Interviewer: A tryptophan on one of the target's helices lies against the binder. What are the two proteins?

Designer: The target is an ankyrin repeat domain-containing protein from an unclassified Burkholderia, and its partner is a 69-residue helical minibinder. All structures and binding effects here are computed, not measured.

Interviewer: The target sequence is: LRARRRRRRAAHSDAASDARRIQMRHPELPGALPDERLRLLPDAAAWGSGDAVKVMVELGWPIAARGGDWDASALNHAVFRGDADLLAFLFAHGANWRDMHGFGSDALGTLSWASVNEPEHVGASDWEACARVLLAHGVPQAARDPSNPDGVLIDGRAMRFSEAVTDVLLGIDGGPTASI

The starting binder is: MSEKLKRIRKAIDKVFEIFEEEVLELAEEYVEKKENGENTEEALEEFKKEKEQLKKDFIQAIVNIVRSA

Predicted structure:
Amino acid sequence: LRARRRRRRAAHSDAASDARRIQMRHPELPGALPDERLRLLPDAAAWGSGDAVKVMVELGWPIAARGGDWDASALNHAVFRGDADLLAFLFAHGANWRDMHGFGSDALGTLSWASVNEPEHVGASDWEACARVLLAHGVPQAARDPSNPDGVLIDGRAMRFSEAVTDVLLGIDGGPTASI
Amino acid sequence: MSEKLKRIRKAIDKVFEIFEEEVLELAEEYVEKKENGENTEEALEEFKKEKEQLKKDFIQAIVNIVRSA
């Protein structure tokens, strides 16, 4: 942490309460208090700090808290980054793939956008693996969209994904064959 | 809760106290600039950027605590 020159506040007043009082007088300041603490979990997920996310979950942070630039839960940030290991961890701790994010969709919407646009992150992204984890945790099987050969019907929605993710969601990705 | 998790929790609580103090200092810096007649839009953008950097620093501190435990 970077040192500051300011003095410590009086013992009968805490920093969160004082910041709230400032915010009431200056409403243009982003509302971050008193629960900025809760947003650290989804923010850590957004920034790819999976170890911090896992510890916060183990310590009882609310897993569905929303944060980051697009107001999303850690589950949606994991899908966006292609982080299947974190995604699986979150499911093991009760995350819900239907959690809505700030763009008004869920993990399928996140996977659709990320698999097509392939946003760059530090570390590897694996949206095919994320698709497999989602299917294992309640996302329904996709079917081809008869009215749009580039898309699928999934969860009652017409959606588009990358070719590789589409193959996974359709169950035709050519992984280890059932011939074994 | 294990003794290791209890130590991690205490260290994280300490980091949160520091984080809250740092956010307050940023808010006070913003108010000072605004009351001194500086460009409020620029001051607000500085506040937002510094706060996001504080969040990154605190998440890194949590990662360091976990890895050192």

What is the expected effect of the binder mutations L26Y+E28Q+Y30K+K51N?

Designer: Binder L26 grazes target R4, binder E28 and K51 form salt bridges with target R9 and E36, and Y30 touches target E28 and L29. Predicted binding falls sharply. No reliable pose emerges, so contacts cannot explain the loss, and the start remains the incumbent, our best design so far.

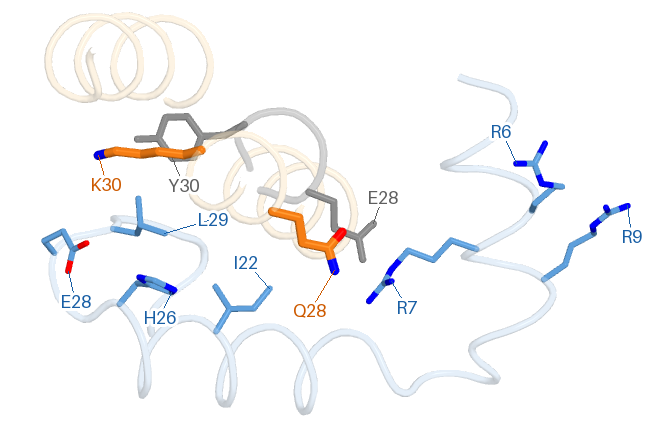
Y30K and E28Q near target R9, H26, E28 and L29, with old side chains gray, new ones orange and target residues blue. In every panel, a dashed line is a polar contact in that particular model; only those that persist from model to model count as bonds in the text.

Interviewer: If we make K56L, do we lose affinity?

Designer: K56 rests against target W47. Predicted affinity is kept, with no clear gain, so the incumbent stays. Leucine meets the same ring, suggesting that this contact needs no charge.

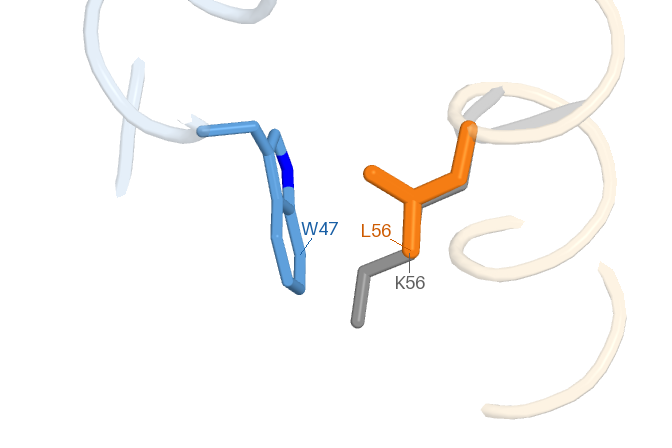
K56L beside target W47.

Interviewer: Does F47Y+I59F damage the interface?

Designer: F47 touches target L29 and P30, while I59 sits among target L40, D43, A44 and W47. Modelled binding benefits greatly, and both mutations carry forward. Tyrosine keeps the same partners, while F59 also reaches target S49, A52 and M56. Better filling of that largely nonpolar pocket is a plausible cause, though neither mutation is tested alone.

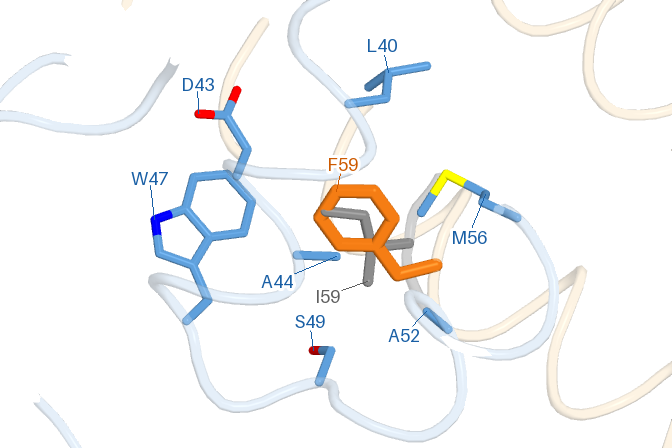
I59F among target L40, W47, S49, A52 and M56.

Interviewer: What should E52R do to binding?

Designer: E52 also lies against target W47. The mutation is expected to enhance binding and joins the incumbent. Arginine keeps that contact, and binder E25 gains one with target R5. A positive side chain may suit the tryptophan's electron-rich ring better than a negative one.

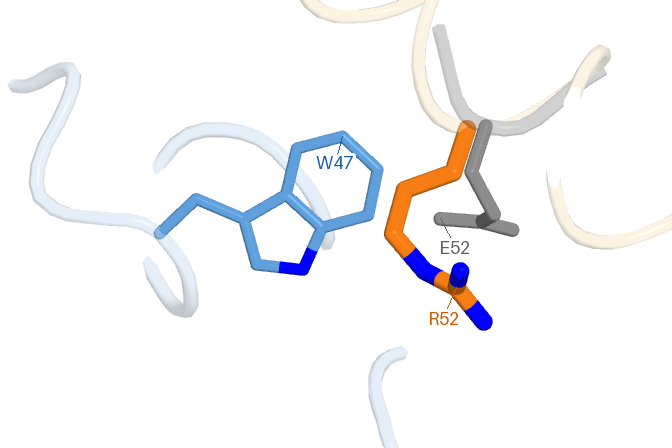
E52R beside target W47.

Interviewer: Does I12V+F16Y+A27M+K56L cost affinity?

Designer: I12 touches target L59; F16 meets target R37, L40 and W61; A27 meets target I22; and K56 meets target W47. Predicted affinity rises, and all four are kept. V12 and L56 retain those partners. Y16 adds hydrogen bonds to the backbone of target E36 and R37, and M27 extends to target A19, Q23 and L29. Either addition could explain the gain.

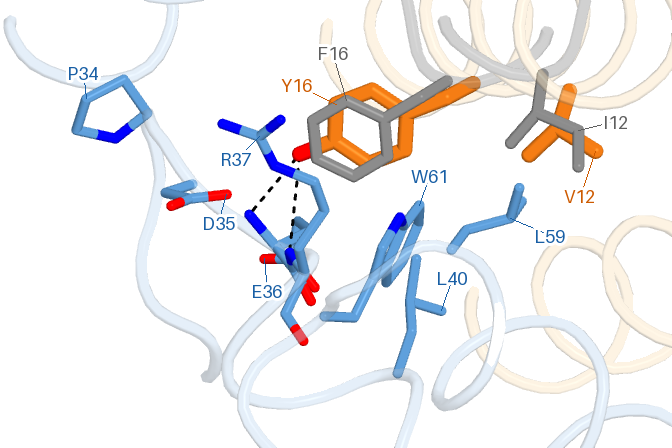
F16Y and I12V near target E36, R37, L40, L59 and W61.

Interviewer: Is R9L+E28P+Y30M+K34L harmful to the interface?

Designer: Binder R9 touches target L59, and binder E28 pairs with target R5 and R9. Y30 and K34 hydrogen-bond to target loop residues E28 and H26, respectively. Modelled binding suffers badly, so the set is dropped. L9 keeps its partner, but proline loses the salt bridges, M30 and L34 only skim the loop, and the pose shifts. Proline may also distort the helix, though the blame cannot be divided.

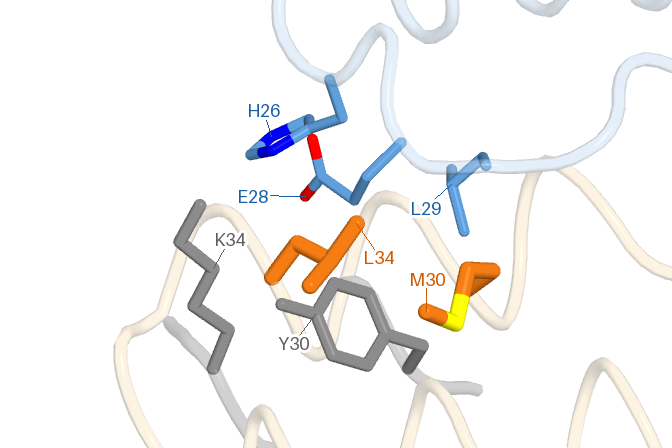
Y30M and K34L near target H26, E28 and L29.

Interviewer: What is expected from K55L?

Designer: K55 lies along target L40 and W47 and forms a salt bridge with target D43. Binding is expected to diminish greatly, so lysine stays. Leucine only brushes target E36 and L40, and binder Y16 loses contacts too. The position probably needs more reach or polarity than leucine offers.

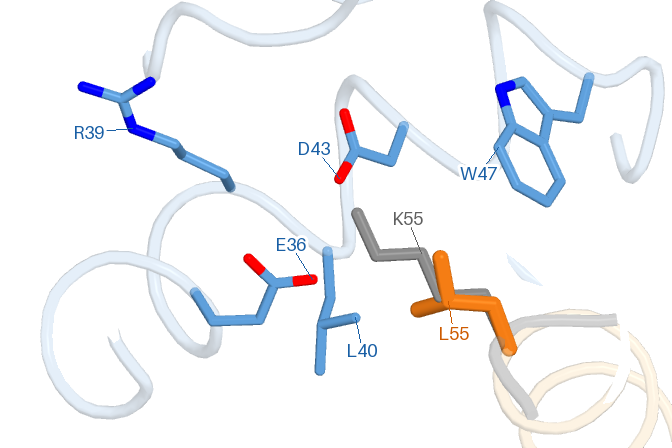
K55L near target E36, L40, D43 and W47.

Interviewer: Do we lose affinity with K34N?

Designer: K34 has a hydrogen bond to target H26 and a salt bridge to target E28. Predicted affinity holds, and the incumbent is unchanged. Asparagine still touches the histidine but makes neither bond, so those bonds appear dispensable.

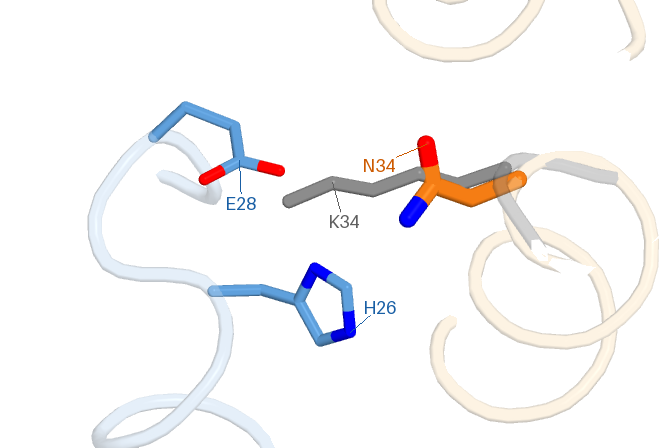
K34N beside target H26 and E28.

Interviewer: Would F19L+K48I hurt the interface?

Designer: F19 contacts target E36 and L40, and K48 contacts target P30. Binding likely holds in the model, and neither mutation is adopted. L19 keeps only target L40, and I48 hardly reaches the proline. A new salt bridge between binder K55 and target E36 may offset the losses.

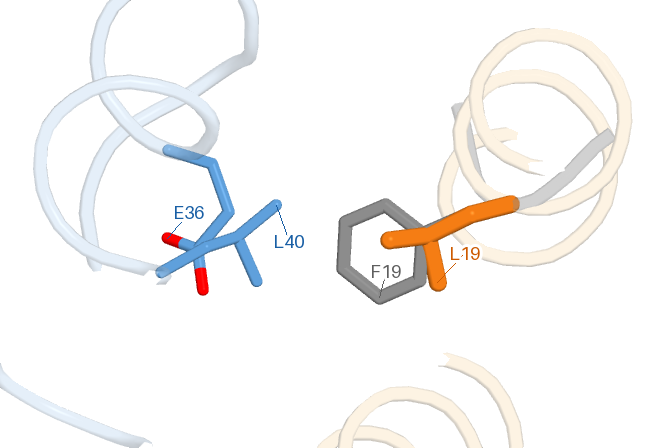
F19L beside target E36 and L40.

Interviewer: How should R9N+F19M+K34L+F58M affect binding?

Designer: Binder R9 meets target L59, F19 meets target E36 and L40, K34 holds target H26 and E28, and F58 lies against target L40 and W61. Binding is expected to drop steeply, and the incumbent stands. N9 and L34 make only glancing contacts, M19 moves to target L1, and M58 trades target W61 for L33. Removing two aromatic rings may loosen the packing, but this step isolates no cause.

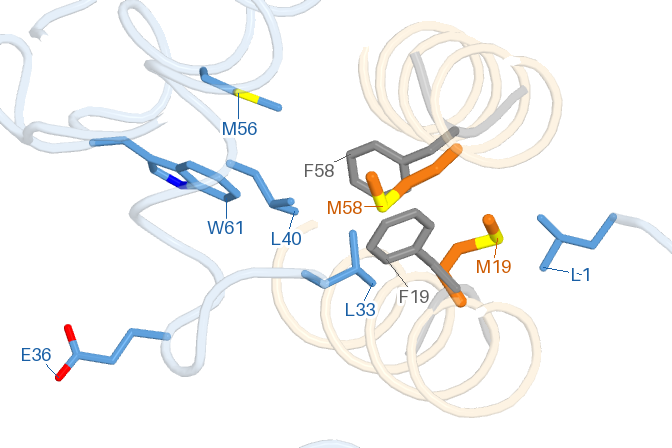
F58M and F19M near target L1, L33, E36, L40 and W61.

Interviewer: If we make E25D, does affinity fall?

Designer: E25 lies just within reach of target R2, R5 and R6. Computed affinity is about the same, so glutamate stays. Aspartate gains a salt bridge to target R9 while binder Y16 loses a hydrogen bond, which may cancel out.

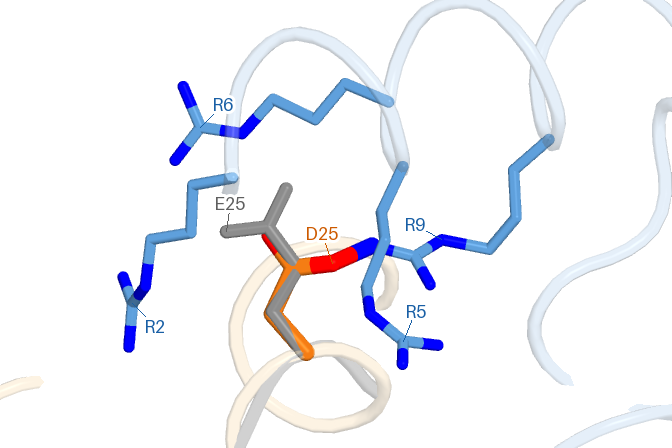
E25D near target R2, R5, R6 and R9.

Interviewer: Does L44K damage the interface?

Designer: L44 leans on target E28 and L29. Predicted binding holds, leaving the incumbent in place. Lysine touches only the glutamate, with no salt bridge, which suggests a tolerant position.

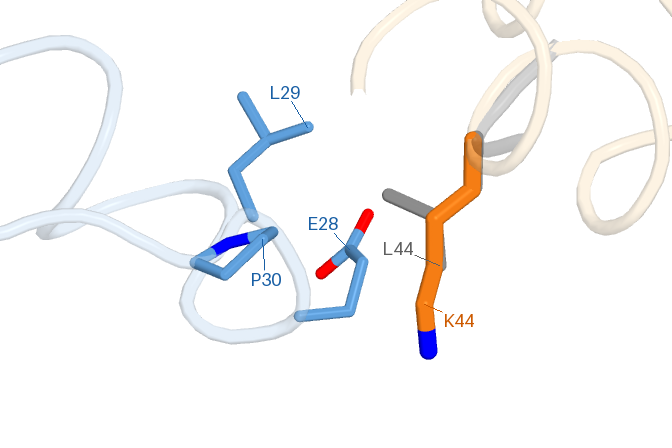
L44K near target E28, L29 and P30.

Interviewer: What is the expected effect of F59W?

Designer: F59 fills the pocket running from target L40 to M56. Little effect is expected, and phenylalanine stays. Tryptophan adds a hydrogen bond to the backbone of target L40 but gives up target M56, perhaps an even exchange.

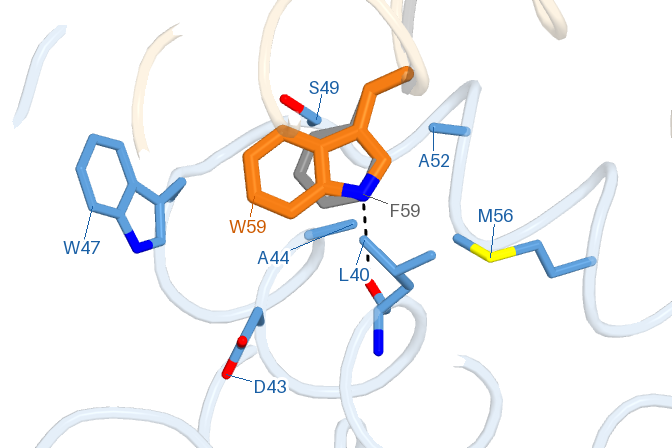
F59W among target L40, D43, W47, A52 and M56.

Interviewer: Would we lose affinity with M27I+K48R?

Designer: M27 contacts target A19, I22, Q23 and L29, and K48 contacts target P30. Predicted affinity is kept, as is the incumbent. Isoleucine loses only the glutamine, and arginine grazes the proline. The surviving nonpolar contacts seem sufficient.

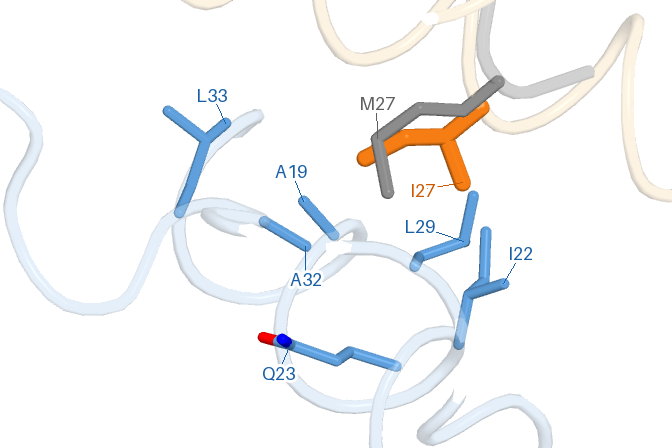
M27I near target A19, I22, Q23 and L29.

Interviewer: Does K55Y harm the interface?

Designer: K55, again, pairs with target D43 and touches target L40 and W47. Modelled binding suffers, so lysine remains. Tyrosine touches all three but cannot form the salt bridge. Since leucine loses more contacts and fares worse still, both charge and reach probably matter.

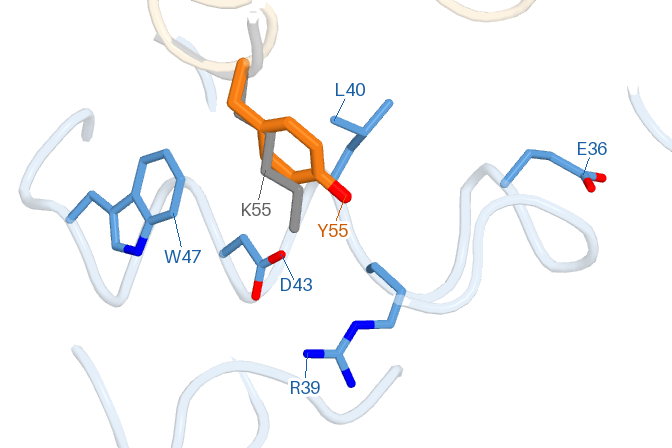
K55Y near target L40, D43 and W47.

Interviewer: Which design is best overall?

Designer: The one carrying I12V+F16Y+A27M+F47Y+E52R+K56L+I59F, predicted to bind far better than the start, with a confidently modelled interface. Its sequence is: MSEKLKRIRKAVDKVYEIFEEEVLELMEEYVEKKENGENTEEALEEYKKEKRQLKLDFFQAIVNIVRSA

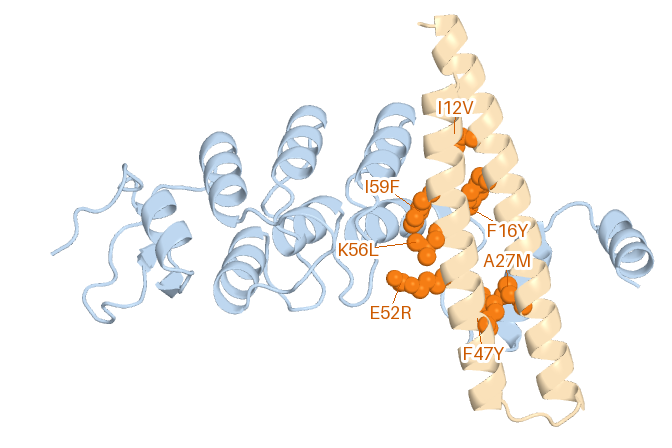
The final complex, with the target pale blue, the binder pale orange and side chains that differ from the start as orange spheres.

Interviewer: What does this target want from a binder?

Designer: The predictions favor surrounding target W47. That means a large aromatic at binder position 59 to fill the neighboring pocket, arginine rather than glutamate at 52, and lysine at 55 to pair with target D43. They also favor a combination that includes tyrosine at 16, bonding to the target backbone, and methionine at 27, where isoleucine seems to serve too.

Binder positions 25, 34, 44 and 56 each tolerate the single mutation tried, so a lost or added salt bridge does not always matter. The predictions argue against replacing K55 with an uncharged residue. With less certainty, because those mutations come in groups, they also favor keeping binder Y30 and F58 and avoiding proline within the first helix.